The starting design is a nanobody modelled against a transcription regulator AsnC/Lrp ligand binding domain-containing protein from unclassified Acidobacteriota. The target sequence may represent just one domain of that protein.

Target: MVEAYIFVHIRPGWAKKIVRELAELEEVATVHGCWGRPDIIAFVKVADMKKLRELVLQRFHRVEGIESTDTHIVVEL

Starting nanobody: QVQLVESGGGLVQAGGSLRLSCAASGFTVSERNMYWYRQAPGKEREWVAAIYSDGDSTEYADSVKGRFTISRDNAKNTVYLQMNSLKPEDTAVYYCYVYVIEKYWGQGTQVTVSA

Predicted complex (target, then binder):
Amino acid sequence: MVEAYIFVHIRPGWAKKIVRELAELEEVATVHGCWGRPDIIAFVKVADMKKLRELVLQRFHRVEGIESTDTHIVVEL
Amino acid sequence: QVQLVESGGGLVQAGGSLRLSCAASGFTVSERNMYWYRQAPGKEREWVAAIYSDGDSTEYADSVKGRFTISRDNAKNTVYLQMNSLKPEDTAVYYCYVYVIEKYWGQGTQVTVSA
């Protein structure tokens, strides 16, 4: 199990639509719009690093209005 | 009330094919993005394929690309997963999944691929 926070930067005015679309993804445990930077933060759970890459590159970036993402993989300290 | 019922699983030798069906009720499949997931013994559930409501575009996990095809029949309100060139590592319970107001799963159908 790999957990990550994905910081999402979006086209202005698209936050509600994007949050709804990301919320429907099974791998997304929580997703919220934010005041400030980033515009949206999603917490995701995937089986492994290959699946994390698939989620970000194939499924997040397919969502219209997403301009960029930054992935922060959870580490156990 | 949203319901998803998978069928078509079974035992098949490597190199073989199976077609899974997901009969849906409580919503119209053409109006929603529809997904297949699978869970192998002792592993986490993983995404396999998607078919989108925006004109039936499709996407696939890298591990199944070129071998699996997702489709739907809107008249039957049913989604399919055609699985070709099956490998032992495709052995899993296969689930269809949809988000309407919340996340909904079917009961799953077992696929077993023998060497």

Residues are numbered sequentially along each chain, not by an antibody scheme. All structures and binding effects described here come from computation rather than measurement.

The binder's Asn33 and Tyr35 (CDR1), Tyr97, Tyr99 and Lys103 (CDR3), and framework Tyr37 and Trp105 gather around the target's Glu24 to Val28, where a helix runs into a loop. CDR2 faces the target's helical Gln58 and Arg62, while further framework residues reach its Met1, Ala47, Lys51, Glu54 and Arg59. Each step edits the binder and is compared with the incumbent, the best design so far.

The first step is E102Q, at a CDR3 glutamate with no lasting target contact. Affinity is expected to stay about the same, and the starting design remains the incumbent. Glutamine makes no contact either, so the charge here seems to matter little.

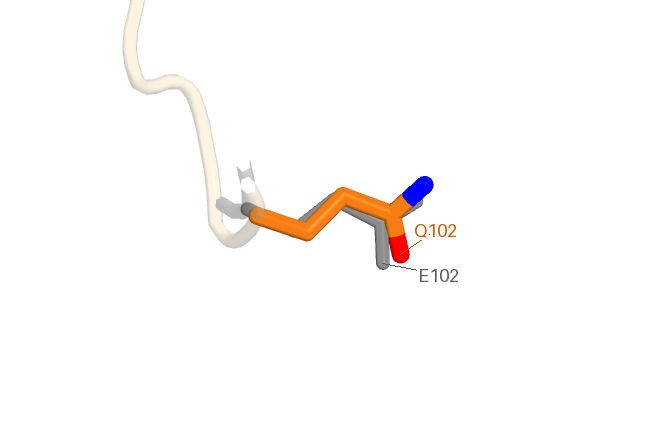
E102Q, with the old side chain in gray and the new in orange; target residues, blue in these close-ups, are too distant to appear. The close-ups each come from a single predicted structure, whose polar contacts are dashed; the text counts only contacts that most of the models share.

The next step combines S57R, Y97F and Y99H. Ser57 hydrogen-bonds to the target's Arg62, Tyr97 bonds to the Glu24 backbone and rests against Glu26, and Tyr99 lies against Glu24. The combination is expected to reduce affinity sharply and is dropped. It yields no reliable binding pose. Placing arginine near Arg62 or losing the Tyr97 hydroxyl could contribute, but the effects cannot be separated.

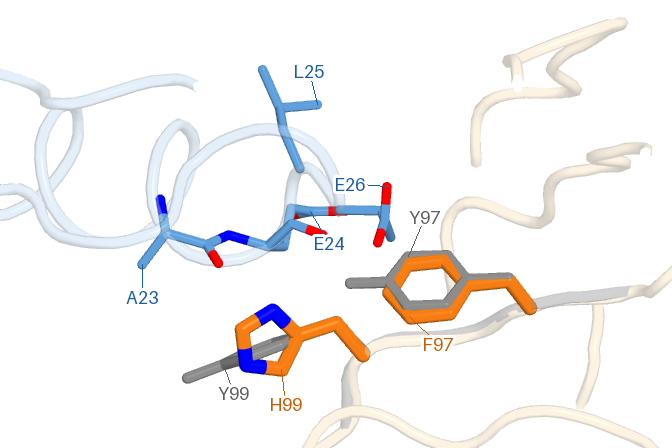
Y99H and Y97F laid onto the earlier pose, beside target Ala23, Glu24, Leu25 and Glu26.

I101G removes a CDR3 side chain that has no steady contact with the target. This is expected to enhance affinity, and the variant becomes the incumbent. Gly101 adds no contact to explain the gain, though glycine's backbone freedom may help the loop turn.

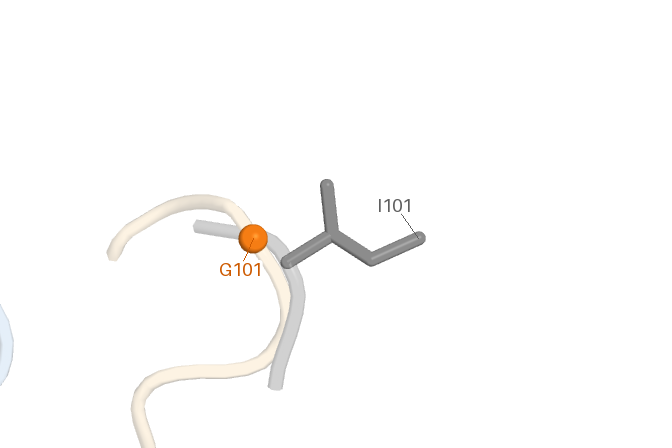
I101G, with no target residue near enough to draw.

Y35F, Y97L and Y99V come together. Tyr35 sits against the target's Leu25, Tyr97 holds Glu24 and Glu26, and Tyr99 now covers Ala23 and Glu24. The set is expected to reduce affinity greatly and is discarded. Phe35 still meets Leu25, but Leu97 only grazes its partners and Val99 reaches Glu24 alone. The binder's Tyr37 gains a hydrogen bond to the Glu26 backbone, while Trp47 loses its backbone bond to Lys51. Shrinking the CDR3 rings is a plausible cause, although no edit is isolated.

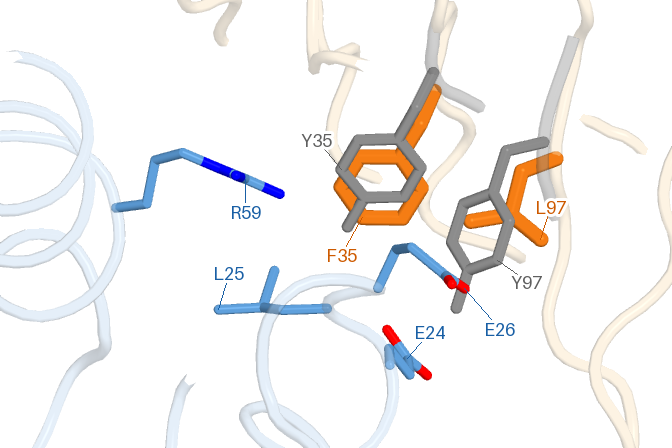
Y35F and Y97L among target Glu24, Leu25, Glu26 and Arg59.

E59L replaces a CDR2 glutamate that, in the incumbent, only brushes the target's Gln58, Arg59 and Arg62. The edit is expected to enhance affinity and is carried forward. Leu59 settles against Gln58. Long polar side chains have hydrocarbon stems, and leucine probably covers this one without the cost of stripping water from a poorly paired charge.

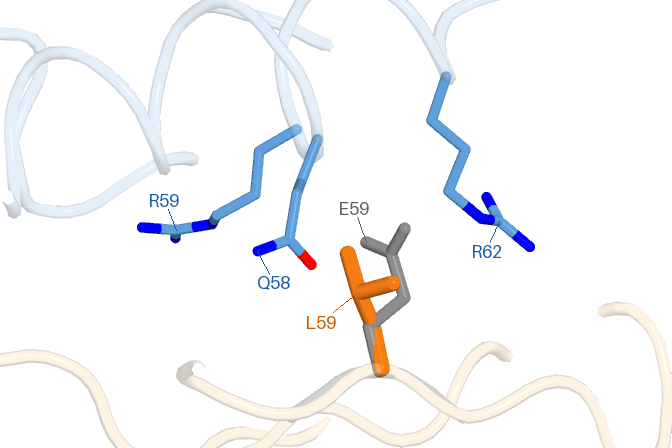
E59L beside target Gln58, Arg59 and Arg62.

Y97W enlarges the ring that lies against the target's Glu26 and bonds to the Glu24 backbone. It is expected to reduce affinity by a wide margin, so Tyr97 stays. Trp97 preserves these interactions, but the binder's Lys103 loses its hydrogen bond and packing with Glu26. The bulkier ring may crowd its neighbor away.

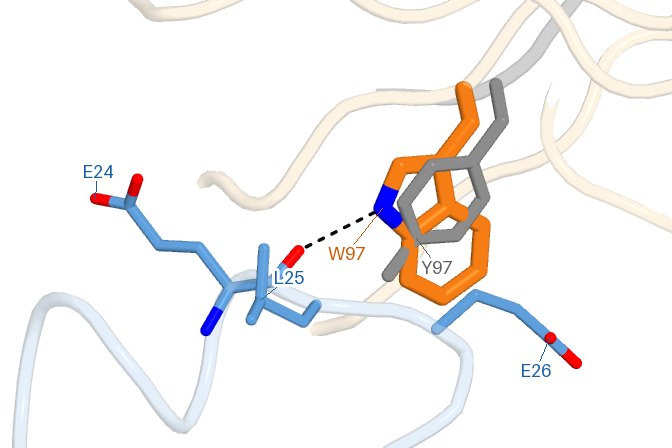
Y97W next to target Glu24, Leu25 and Glu26.

V100I lengthens a CDR3 side chain that makes no sustained target contact. Expected affinity is essentially unchanged, and the edit is not kept. Ile100 also stays clear of the target. The binder's Lys103 stops packing against Glu26, apparently at little cost.

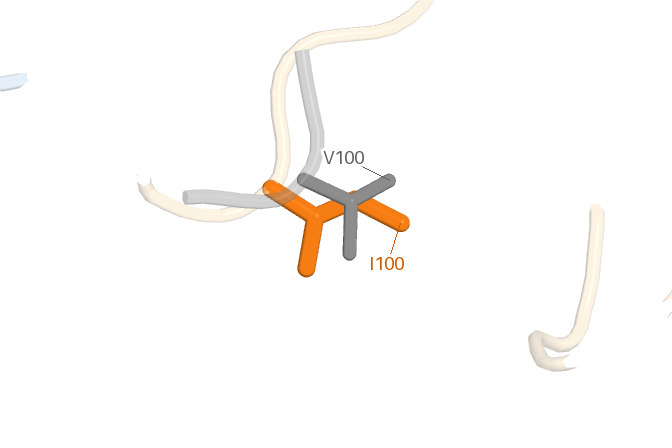
V100I, with no target residue in range.

K103V replaces the lysine itself, which lies along the target's Glu26 and hydrogen-bonds to the backbone of Glu26 and Val28. This is expected to reduce affinity severely, and the incumbent stands. The variant has no dependable pose. Valine lacks both lysine's reach and its amino group, so it probably cannot secure the loop's backbone carbonyls.

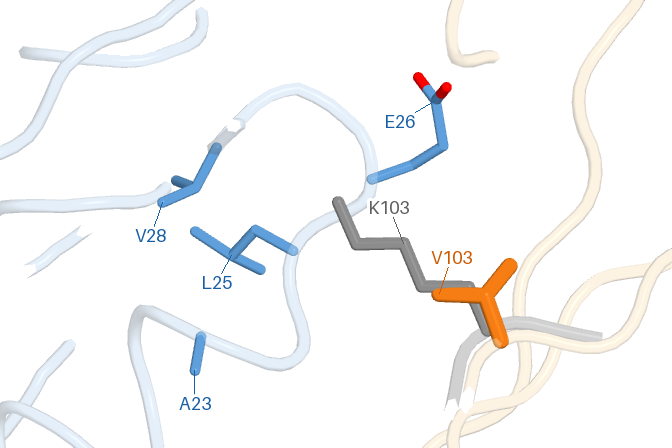
K103V laid onto the earlier pose, near target Ala23, Leu25, Glu26 and Val28.

With Y97A, the tyrosine spanning the target's Glu24 and Glu26 is cut back to a methyl group. The edit is expected to reduce affinity drastically and is set aside. No convincing complex emerges, which suggests that Tyr97 helps anchor the binder.

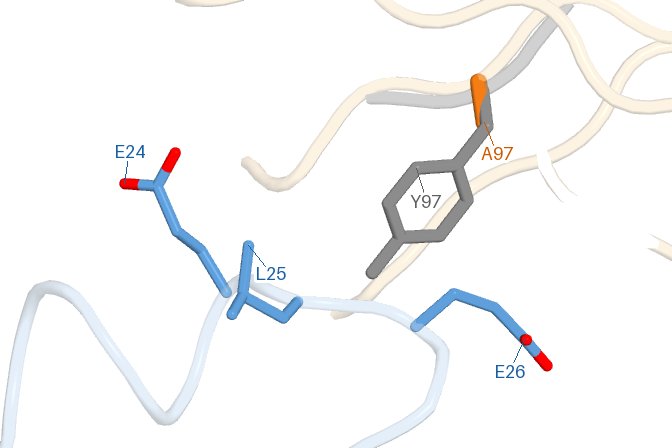
Y97A laid onto the earlier pose, facing target Glu24, Leu25 and Glu26.

S57Y puts a ring on CDR2 where serine, in the current model, hardly reaches the target's Arg62. It is expected to reduce affinity, and Ser57 is retained. Tyr57 does lie against Arg62, so the contacts do not explain the decline. An added contact need not improve a design.

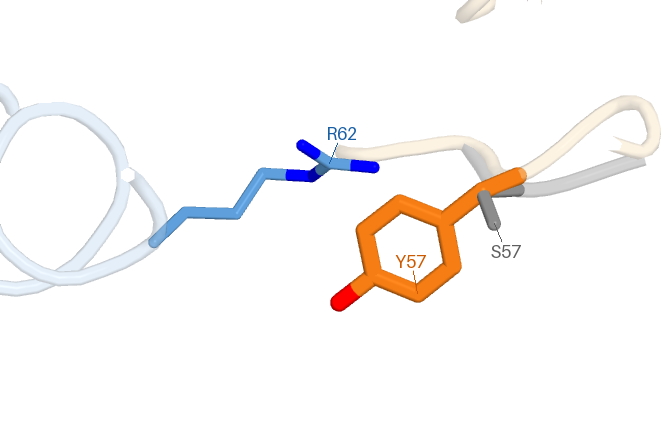
S57Y alongside target Arg62.

Y52A removes the CDR2 ring that already rests against the target's Arg62. The change is expected to reduce affinity steeply and is rejected. Its pose cannot be predicted with confidence. Aromatic faces pair well with arginine's flat, charged end, and alanine offers no such surface.

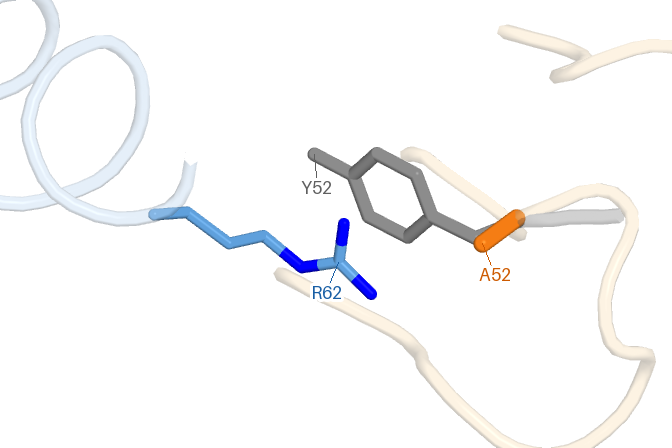
Y52A laid onto the earlier pose, opposite target Arg62.

Y52I swaps the same partner of Arg62 for a branched hydrocarbon. This too is expected to reduce affinity greatly, leaving the incumbent in place. The binder adopts a different pose, with Ile52 against the target's Leu57. Hydrophobicity alone seems unable to replace the ring.

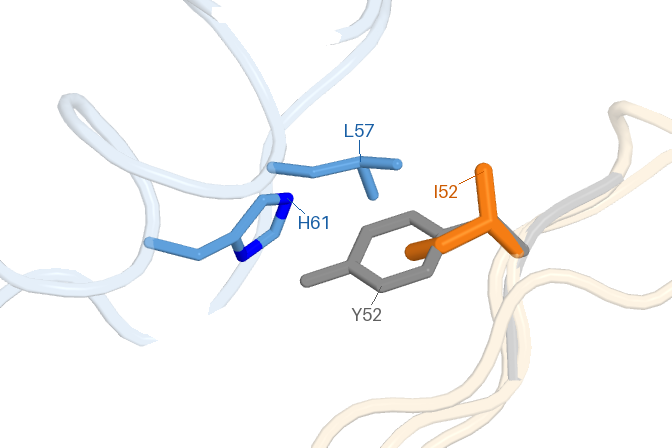
Y52I with the old binder laid onto the new pose, near target Leu57 and His61.

D54Y exchanges the CDR2 aspartate that forms a salt bridge with the target's Arg62. It is expected to reduce affinity, so Asp54 remains. Tyr54 finds no stable contact, and the charge pairing is probably lost with nothing to compensate.

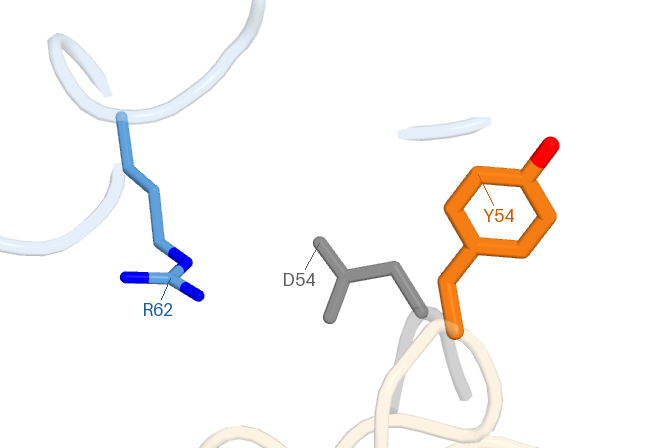
D54Y near target Arg62.

Y97F, now on its own, deletes just the hydroxyl from the residue that bonds to the target's Glu24 backbone and lies against Glu26. This is expected to reduce affinity, though less than alanine or tryptophan, and is not adopted. Phe97 keeps the packing but loses the hydrogen bond, suggesting that ring and hydroxyl each contribute.

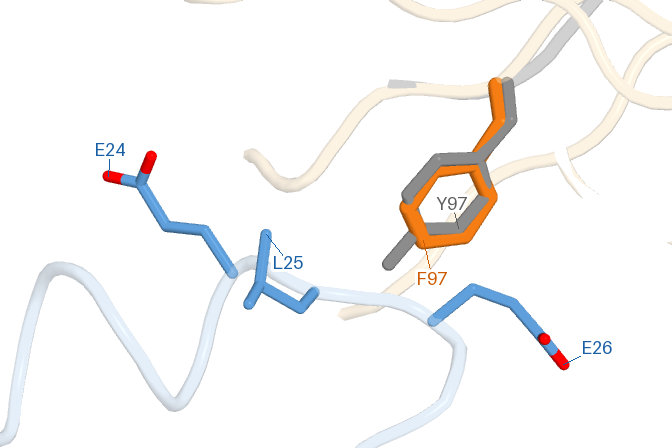
Y97F beside target Glu24, Leu25 and Glu26.

The next step joins E31D, Y35F and V100I. Glu31 in CDR1 and Val100 have no persistent target contact, while Tyr35 meets the target's Leu25 and here also hydrogen-bonds to Glu24. Together the edits are expected to enhance affinity, and all three enter the incumbent. Asp31 and Ile100 stay off the target, and Phe35 keeps Leu25 but gives up the bond. The binder's Lys103 loses its packing against Glu26, while Tyr37 gains a bond to that residue's backbone, as it did in the earlier set containing Y35F. That gain may help, but no single edit can be credited, and V100I alone was neutral.

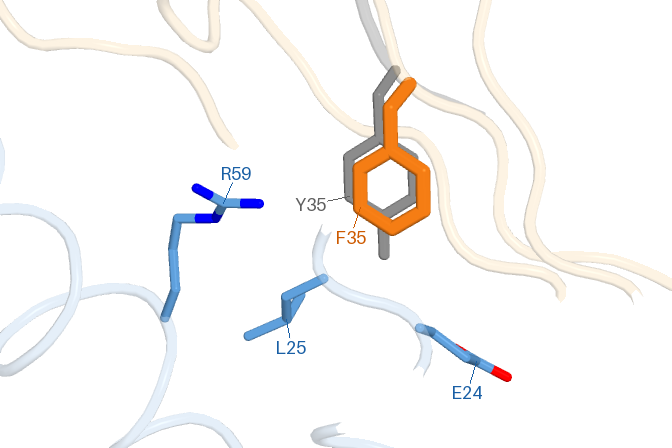
Y35F among target Glu24, Leu25 and Arg59.

Y97F is then applied to this new incumbent, where Tyr97 still bonds to the target's Glu24 backbone and rests against Glu26. Once again it is expected to reduce affinity, and tyrosine stays. Phe97 retains only the packing, so the hydroxyl appears to matter in both settings.

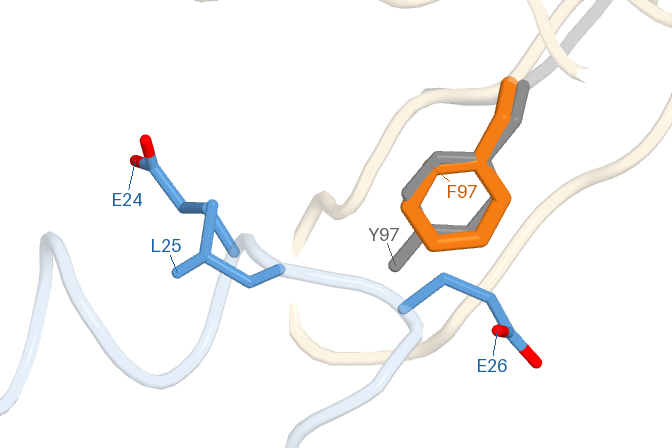
Y97F in the updated design, with target Glu24, Leu25 and Glu26.

The best design overall carries E31D, Y35F, E59L, V100I and I101G. It is expected to enhance affinity substantially over the start, and its interface is predicted with confidence.

Final nanobody: QVQLVESGGGLVQAGGSLRLSCAASGFTVSDRNMFWYRQAPGKEREWVAAIYSDGDSTLYADSVKGRFTISRDNAKNTVYLQMNSLKPEDTAVYYCYVYIGEKYWGQGTQVTVSA

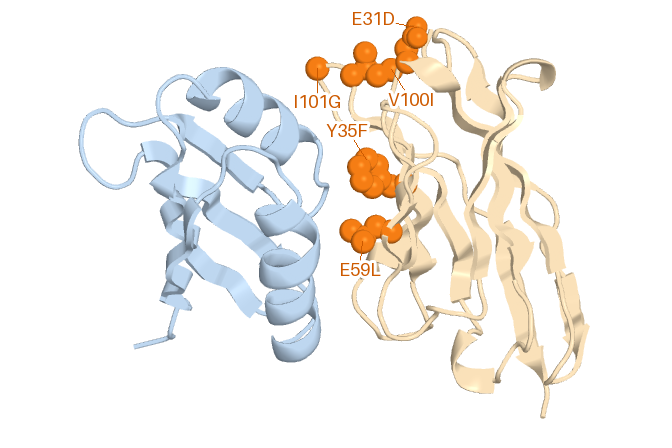
The final complex, with the target pale blue, the binder pale orange and the changed side chains as orange spheres.

For this target, the predictions favor a binder that grips the backbone from Glu24 to Val28. That calls for tyrosine at binder position 97, with its ring size and hydroxyl intact, and a long hydrogen-bond donor such as lysine at 103. The target's Arg62 is best served by an aromatic ring at 52 and an acid at 54, with serine preferred to tyrosine at 57. Leucine at 59 suits the stems of the target's Gln58 and Arg59. Glycine is favored at 101 despite making no contact, and phenylalanine at 35 is supported only as part of a combination. The binder's Tyr99 was never changed alone, and its framework contacts remain untested.

The changes to avoid are shrinking or enlarging Tyr97, removing its hydroxyl, trading Lys103 for a short nonpolar residue, replacing the Tyr52 ring with an aliphatic side chain, and giving up the Asp54 salt bridge.